# Fitting a nanobody to the molybdopterin synthase sulfur carrier subunit

How does a protein grip a surface where acidic side chains lie among small nonpolar patches? Covering the patches is favorable, but a carboxylate gives up its water reluctantly unless it is offered another partner. That was the problem posed by this site on the molybdopterin synthase sulfur carrier subunit.

The target sequence: MNVRYFAAARAAAGVDEERFELPAGSTVESLLAAVLDVERPGPPAGTPPLDRILARSSFLLNEVAVRDRTTVLAAGDVVDVLPPFAGG

The starting nanobody: QVQLQESGGGLVQPGGSLRLSCAASGFTFSRYFMSWVRQAPGEGREWVSSIVRDGSGSYYADSVKGRFTIARDNVKNTLYLLMDSLKSDDTAVYYCARIESGPHLSPSWGQGTQVTVSS

The predicted pose of the binder on its target:
Amino acid sequence: MNVRYFAAARAAAGVDEERFELPAGSTVESLLAAVLDVERPGPPAGTPPLDRILARSSFLLNEVAVRDRTTVLAAGDVVDVLPPFAGG
Amino acid sequence: QVQLQESGGGLVQPGGSLRLSCAASGFTFSRYFMSWVRQAPGEGREWVSSIVRDGSGSYYADSVKGRFTIARDNVKNTLYLLMDSLKSDDTAVYYCARIESGPHLSPSWGQGTQVTVSS
């Protein structure tokens, strides 16, 4: 699976994109657990930790909105991490 | 060299229990997200369960929720799968997997341990 990070998620993750080799049948939830489990440099000053950002983010699976984090993934899937807009 | 060695498989009757172990060596076990996967005859490998580095979070395929428990001992460098209420559909070779992320991906697998659930 590939994860693409946008906006604050990119800043907190420290990369634009990551590839994870999770077994077939893994879910969006287990992928996000793996994302949070990566050892990373701390976030830049003024950027919330990645776990806080993901808690408020929405997600696309192959450009389709994820409604349920138990959605099953396949090896070539792409997940986009979309934090909410600032201001609110 | 990364080594993963599964054990604890065997033949059990439906409703039975087993505990699988995976001994890890050649890497810093406590720094890795770990998974169990299984492969039934004639099928591809299927995700069973995963656990975060410090053991504080665990995740399960729907087919095993409530019946299987993943655990890790980062002092003994060992991953476990506690299997209860076994069904014939659980018959498979079970593999321990070290999960990697980033630009260079090559998950490490053990040799597997056979679990057979038969009346």
């Amino acid at each position: 699976m590939n994860v693409r990070y946008f906006a604050a998620a990119r800043a907190a993750a420290g990369v634009d994109e990551e590839r994870f080799e999770l077994p077939a049948g893994s879910t969006v939830e287990s992928l996000l657990a793996a994302v949070l489990d990566v050892e990373r440099p701390g976030p830049p000053a003024g950027t919330p930790p990645l776990d806080r950002i993901l808690a408020r983010s929405s997600f696309l699976l192959n450009e389709v909105a994820v409604r349920d984090r138990t959605t099953v993934l396949a090896a070539g899937d792409v997940v986009d991490v979309l934090p909410p807009f600032a201001g609110g | 060299q990364v080594q993963l060695q599964e054990s604890g498989g065997g033949l059990v009757q439906p409703g039975g229990s087993l505990r699988l172990s995976c001994a890890a060596s050649g890497f810093t076990f406590s720094r890795y997200f770990m998974s169990w996967v299984r492969q039934a005859p004639g099928e591809g490998r299927e995700w069973v369960s995963s656990i975060v580095r410090d053991g504080s979070g665990s995740y399960y395929a729907d087919s095993v929720k409530g019946r299987f428990t993943i655990a890790r001992d980062n002092v003994k460098n060992t991953l476990y799968l506690l299997m209860d209420s076994l069904k014939s559909d659980d018959t498979a070779v079970y593999y321990c997997a070290r999960i990697e992320s980033g630009p260079h991906l090559s998950p490490s697998w053990g040799q597997g341990t056979q679990v057979t659930v038969s009346s």

The structures and the direction of every change in binding came from computation, and no measurement confirmed them. Residues are numbered sequentially along each chain, not by an antibody scheme.

Let's get our bearings. The nanobody's CDR1 and CDR2 loops faced a target helix carrying Ala33, Ala34 and Asp37, with Glu39 just beyond it. CDR3 ran along the target from Arg19 to Leu22, and the framework covered the target loop around Pro23. Each trial altered the best design so far, which I'll call the working design.

## Trial 1: Arginine in place of Val52

This CDR2 substitution was predicted to boost binding greatly. Valine had rested against the target's Asp37 alone. Arginine kept that contact, added a salt bridge to it, and reached Ala33 and Leu36 on the same helix. Its long stem probably covered nonpolar surface while its tip answered the charge. This became the working design.

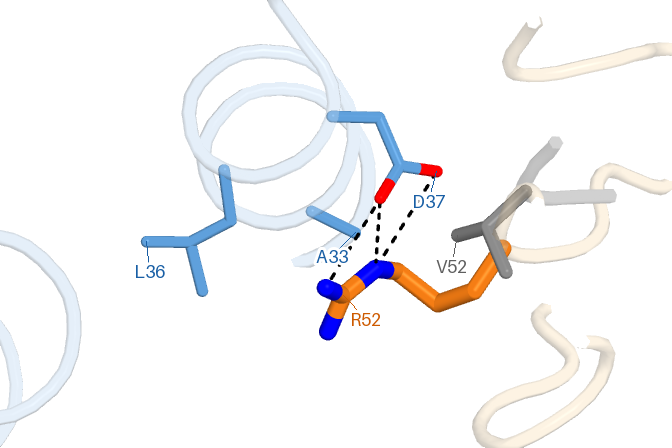
Arginine (new, orange) in place of Val52 (old, gray), beside target Ala33, Leu36 and Asp37 (blue). Here and below, any dashes link polar atoms that lie close in one sampled model; some don't hold up in repeat predictions, and the text doesn't count them.

## Trial 2: Lysine in place of Arg52, tyrosine in place of Arg53, glutamate in place of Gly102

With these substitutions, predicted binding was far weaker. Both CDR2 arginines had formed salt bridges with target Asp37, and Gly102 in CDR3 had hydrogen-bonded, backbone to backbone, with target Arg19. The variant could not be placed reliably, so we can't say which contacts survived.

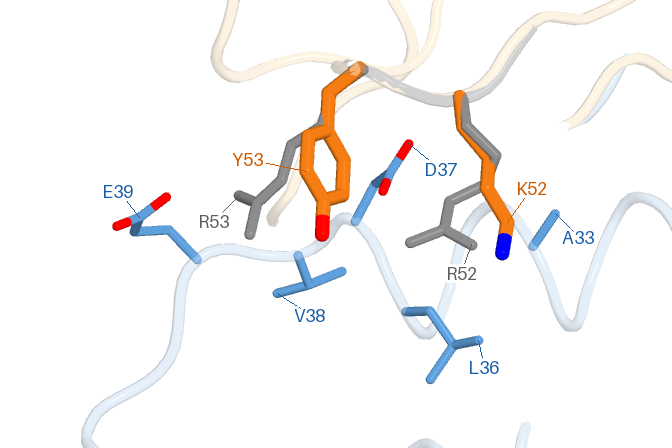
Tyrosine in place of Arg53 and lysine in place of Arg52, overlaid on the earlier pose near target Asp37 and Glu39.

## Trial 3: Lysine in place of Arg53

Lysine here left predicted binding essentially unchanged, and the working design stayed. It kept the packing and its own backbone hydrogen bond to target Asp37, but lost a bond to that residue's backbone and the salt bridges to Asp37 and Glu39. Apparently those bridges were dispensable, at least with a positive charge still nearby.

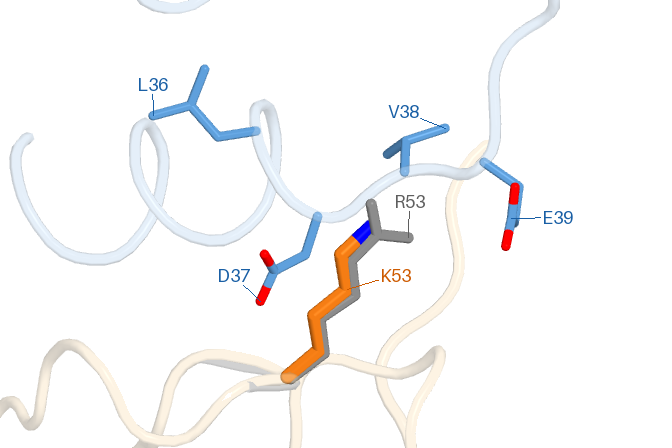
Lysine in place of Arg53, with target Leu36 through Glu39.

## Trial 4: Methionine in place of Phe33, phenylalanine in place of Ser101, glutamine in place of Gly102

This combination scored far below the working design. In CDR1, methionine touched the same helix residues as the ring had. In CDR3, phenylalanine extended its reach from target Phe20 to Ala34, Asp37 and Val38, while glutamine lost the backbone bond to target Arg19. That loss may have mattered, though the trial did not isolate it.

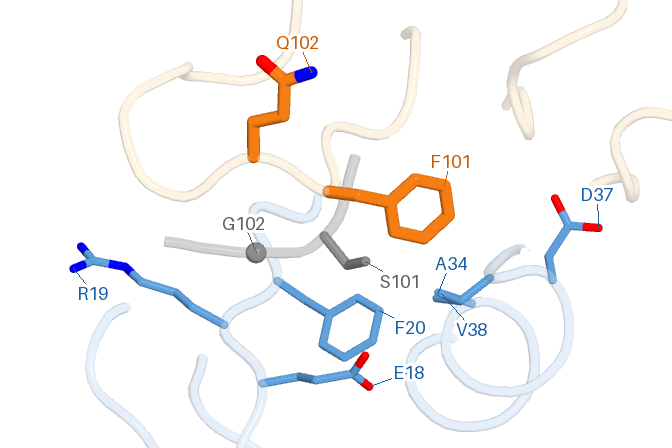
Phenylalanine in place of Ser101 and glutamine in place of Gly102, near target Arg19, Phe20 and Val38.

## Trial 5: Threonine in place of Arg52, valine in place of Glu100, proline in place of Ser101, glycine in place of Ser106

Together these were predicted to diminish binding sharply. Threonine still touched target Asp37, but without the salt bridge or the reach along the helix. In CDR3, valine only grazed the target, proline met its Glu18, Phe20 and Val38, and glycine gave up a hydrogen bond to its Glu21. Given the first trial, I suspect the missing arginine.

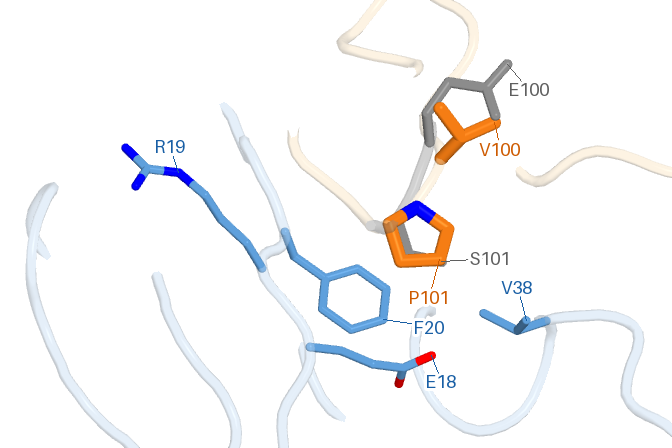
Proline in place of Ser101 and valine in place of Glu100, near target Glu18, Arg19, Phe20 and Val38.

## Trial 6: Asparagine in place of Arg53, leucine in place of Tyr59, serine in place of Gly102, histidine in place of Ser106

Predicted binding came out much weaker. Tyr59 in CDR2 had lain against target Glu29, Ser30 and Ala33, and the other three residues had all made hydrogen bonds across the interface. No dependable structure emerged to explain the drop.

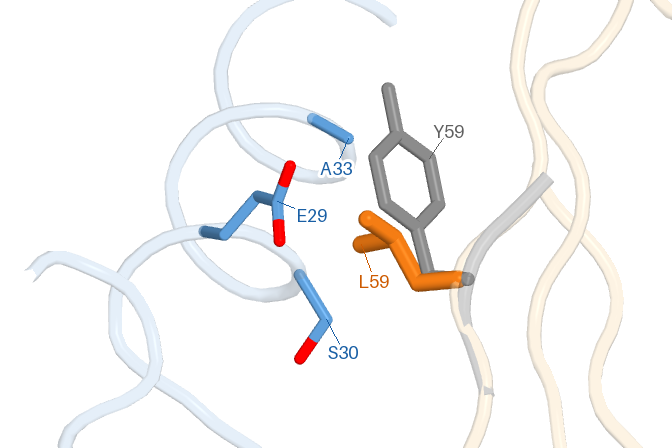
Leucine in place of Tyr59, overlaid on the earlier pose beside target Glu29, Ser30 and Ala33.

## Trial 7: Leucine in place of Phe33, tryptophan in place of Arg52, arginine in place of Leu105, histidine in place of Ser106

The variant scored far below the working design. It altered two residues that had covered target Ala33 and Asp37, and two beside target Glu21. Tryptophan could not supply arginine's charge, a plausible cost, but the binding geometry was too uncertain to read.

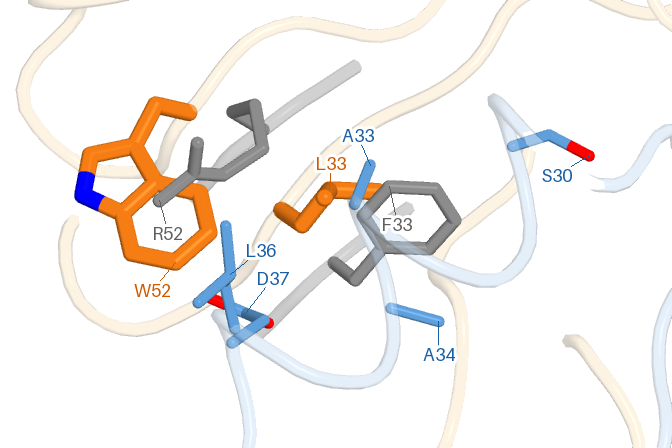
Leucine in place of Phe33 and tryptophan in place of Arg52, with target Ala33, Ala34, Leu36 and Asp37.

## Trial 8: Threonine in place of Arg52, proline in place of both Ser101 and Leu105, glycine in place of Ser106

This set was predicted to diminish binding greatly. The three substitutions shared with trial 5 behaved as before: Pro101 broadened its packing, while the salt bridge from position 52 to target Asp37 and the hydrogen bond to target Glu21 disappeared. Pro105, like the leucine, merely brushed Glu21. The shared losses seemed the likeliest cause.

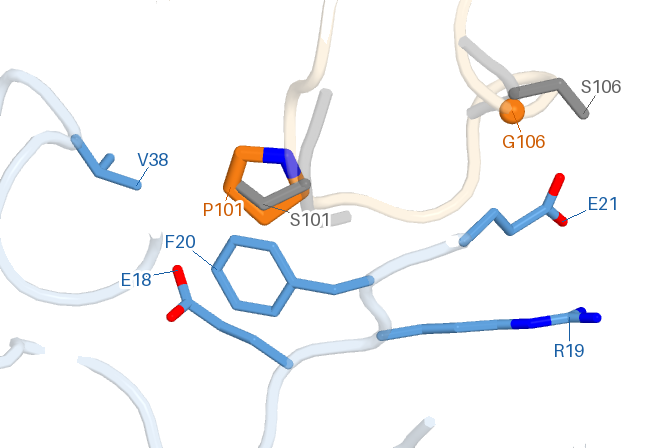
Proline in place of Ser101 and glycine in place of Ser106, near target Glu18 through Glu21 and Val38.

## Trial 9: Isoleucine in place of Pro107

This CDR3 substitution scored about level with the working design and was not adopted. Isoleucine kept proline's contact with target Glu21 and added Leu22, while the binder's Ile99 and Leu105 also gained packing. Notice that touching more of the target brought no clear predicted benefit.

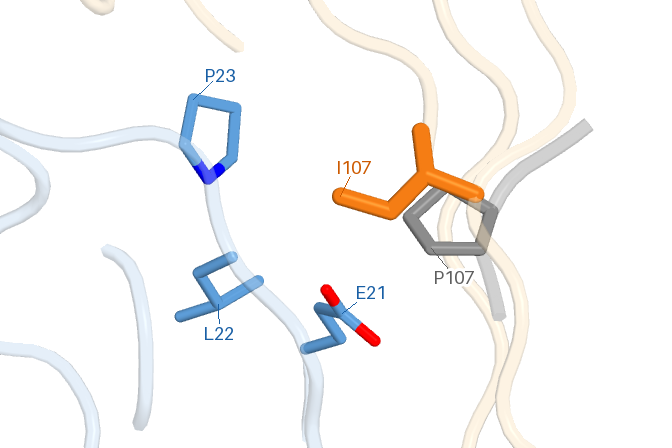
Isoleucine in place of Pro107, beside target Glu21, Leu22 and Pro23.

## Trial 10: Tryptophan in place of Glu100

Predicted binding held steady, so the working design stood. Glutamate had hardly met the target, whereas the large ring reached from CDR3 to its Leu22, Pro23, Ser26, Ser30 and Ala34. Meanwhile the binder's Arg53 lost its salt bridge to target Glu39 and its bond to the Asp37 backbone. Gains and losses may have cancelled.

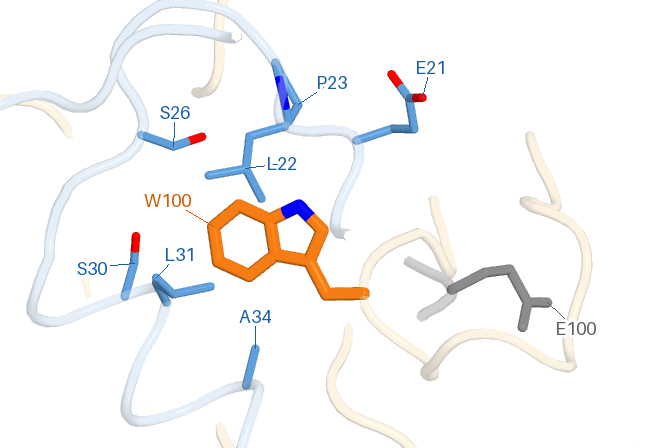
Tryptophan in place of Glu100, among target Leu22, Pro23, Ser26, Ser30 and Ala34.

## Trial 11: Glycine in place of Arg52, lysine in place of Arg53, glutamine in place of Leu105, asparagine in place of Ser106

Here predicted binding was far weaker, and the complex could not be modelled with confidence. Lysine at 53 had been tolerated alone. Glycine, however, removed the whole side chain that had spanned target Ala33, Leu36 and Asp37, a likely cost, although the CDR3 substitutions could have contributed.

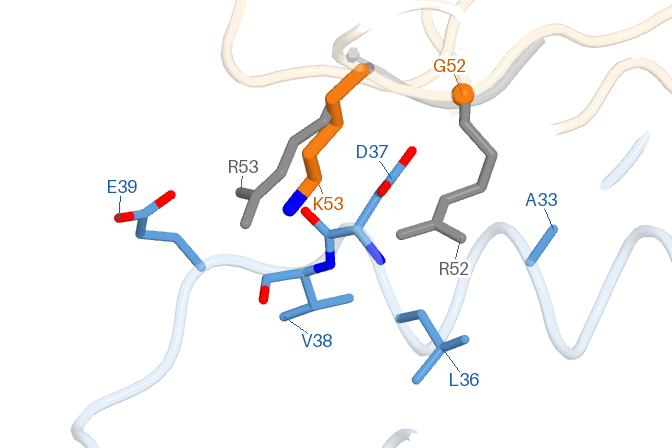
Lysine in place of Arg53 and glycine in place of Arg52, overlaid on the earlier pose near target Ala33, Asp37 and Glu39.

## Trial 12: Lysine in place of Arg53, alanine in place of Glu100, proline in place of Ser101, isoleucine in place of Pro107

These substitutions were predicted to boost binding, and all four entered the working design. Lysine kept a salt bridge to target Glu39, though not to Asp37. Proline added target Val38 to the existing Phe20 contact, and isoleucine added target Leu22. Alanine made no lasting contact but removed a negative charge near an acidic surface. Lysine and isoleucine had each been neutral alone, so the gain probably came from the other two or from the combination.

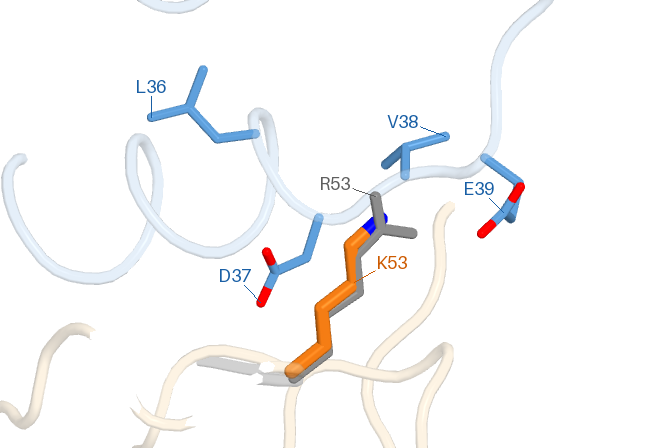
Lysine in place of Arg53, beside target Leu36, Asp37, Val38 and Glu39.

## Trial 13: Tryptophan in place of Phe33

Enlarging this CDR1 ring made predicted binding much weaker. Phenylalanine had sat on target Ala33, Ala34 and Asp37. Alanines let a ring lie close to a helix, and perhaps there was no room for a bigger one, but without a trustworthy structure that remained a guess.

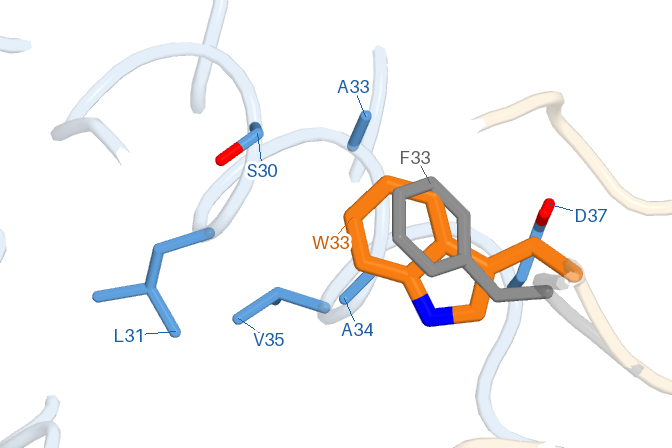
Tryptophan in place of Phe33, overlaid on the earlier pose near target Ala33, Ala34 and Asp37.

## Trial 14: Serine in place of Arg52

Serine scored far below the working design. It scarcely reached target Asp37, losing the salt bridge and the packing on Ala33 and Leu36. Over in CDR3, Ser106 also lost a hydrogen bond to target Glu21. This single substitution supported what the mixed trials had suggested about the arginine's length and charge.

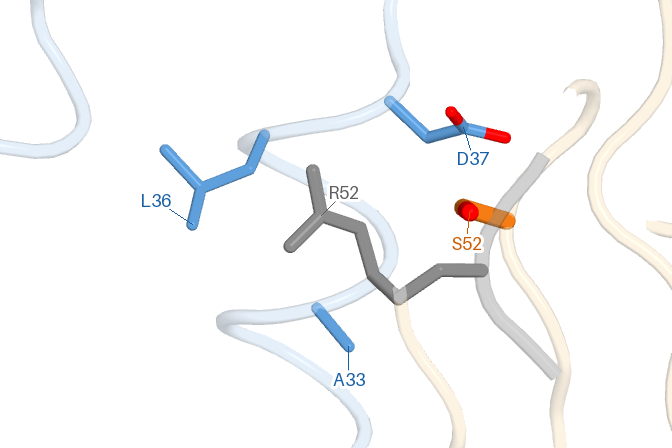
Serine in place of Arg52, with target Ala33, Leu36 and Asp37.

## Trial 15: Proline in place of Phe33, valine in place of Ile99, aspartate in place of Gly102, threonine in place of Ile107

The group was predicted to diminish binding steeply. Proline abandoned target Ala33 and Ala34, valine and threonine drew back from the target's Glu21 to Pro23 stretch, and aspartate lost the backbone bond to target Arg19. New contact between the binder's Trp109 and target Pro23 evidently could not compensate.

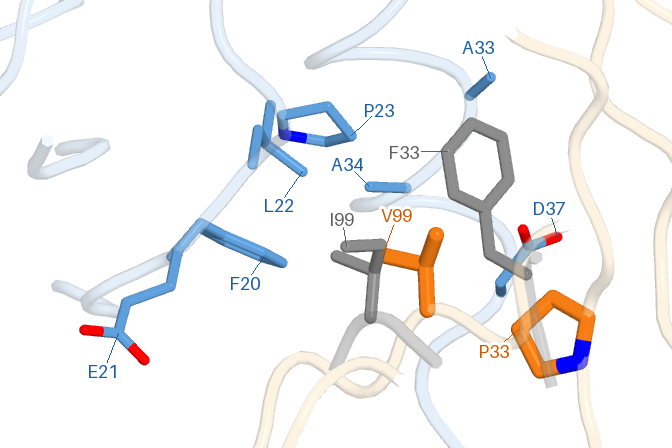
Proline in place of Phe33 and valine in place of Ile99, near target Leu22, Pro23, Ala33, Ala34 and Asp37.

## Trial 16: Lysine in place of Arg31, tyrosine in place of Phe33, threonine in place of Arg52, alanine in place of Ile107

The result scored far below the working design. CDR1 held its contacts: lysine still touched target Glu39, and tyrosine added a hydrogen bond to the backbone of target Ser30. But threonine lost the salt bridge to target Asp37, and alanine lost the packing on target Glu21 and Leu22. Those shortened side chains were the likelier culprits.

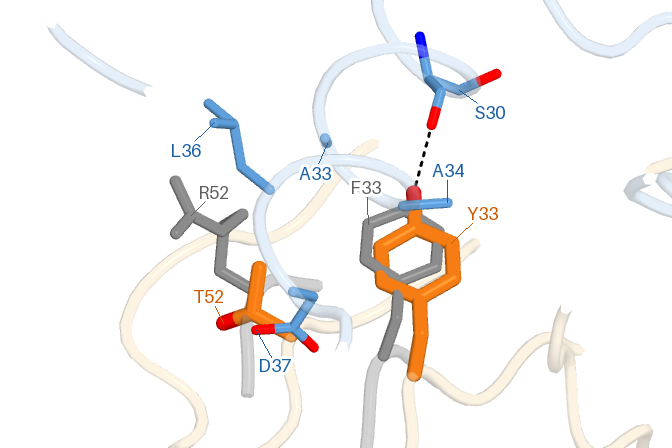
Tyrosine in place of Phe33 and threonine in place of Arg52, near target Ser30, Ala33 and Asp37.

## Trial 17: Lysine in place of Arg31, proline in place of Leu105, glycine in place of Ser106

Predicted binding was stronger, and all three were carried forward. Lysine formed a salt bridge with target Glu39, which Arg31 by then only leaned on. Proline settled against target Arg19, Phe20 and Glu21, where leucine had held no stable contact. Glycine surrendered serine's hydrogen bonds to Glu21. Proline's rigidity beside glycine's freedom may have reshaped CDR3 favorably, but the credit could not be divided.

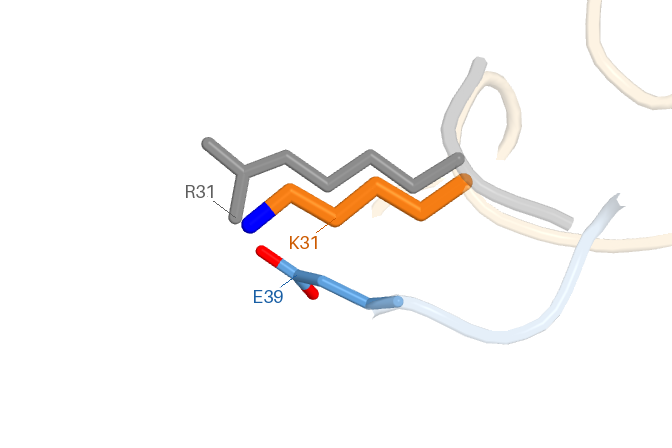
Lysine in place of Arg31, beside target Glu39.

## Trial 18: Valine in place of Ile51, phenylalanine in place of Tyr59, leucine in place of Gly102, glutamine in place of Gly106

This variant scored below the working design. Positions 51 and 106 stayed at the fringe of the interface, and phenylalanine kept the helix contacts, adding target Ser30. Leucine touched target Arg19 but lost the backbone bond, and the binder's Pro105 came away from Arg19 and Phe20. Glycine at 102 may have allowed a backbone shape that other residues disfavor.

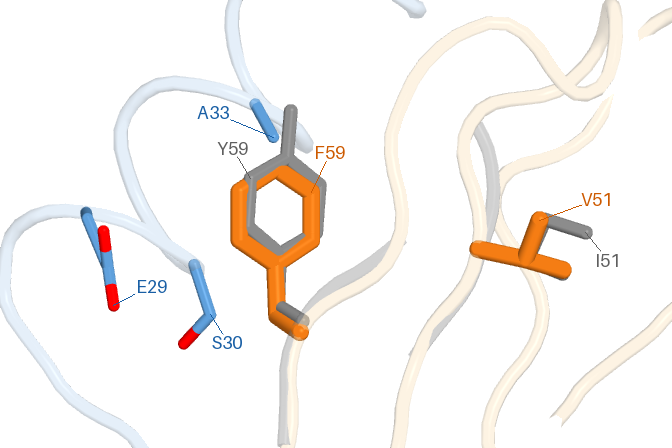
Phenylalanine in place of Tyr59 and valine in place of Ile51, with target Glu29, Ser30 and Ala33.

## The final design and what the target wants

The best design came from trial 17 and combined the substitutions of trials 1, 12 and 17. Its predicted binding was far stronger than the starting nanobody's, and its interface was modelled with confidence.

The final sequence: QVQLQESGGGLVQPGGSLRLSCAASGFTFSKYFMSWVRQAPGEGREWVSSIRKDGSGSYYADSVKGRFTIARDNVKNTLYLLMDSLKSDDTAVYYCARIAPGPHPGISWGQGTQVTVSS

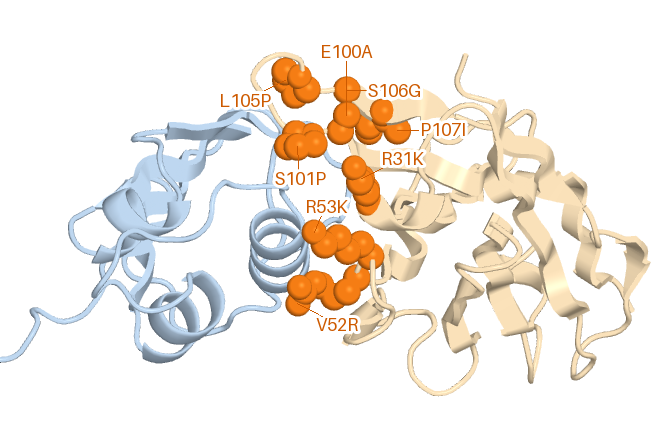
The final complex, with the target pale blue, the binder pale orange and the side chains that differ from the start as orange spheres.

So what do the predictions favor? Above all, they favor arginine at binder position 52, long enough to lie along the target helix and charged to pair with its Asp37. Beside it they favor phenylalanine at 33 over the helix's alanines, with positive side chains at 31 and 53 near target Glu39 and Asp37. Framework Val37 and Trp47 covered target Pro23, though neither was varied.

In CDR3 they favor glycine at 102 for the backbone bond to target Arg19, with nonpolar Ile99, Pro101, Pro105 and Ile107 along the target from Arg19 to Pro23. That advice is softer, because it rests mostly on grouped substitutions.

They argue against replacing Arg52, enlarging Phe33 to tryptophan, or giving position 102 a side chain. And they caution against chasing extra contact for its own sake, which more than once left predicted binding where it was.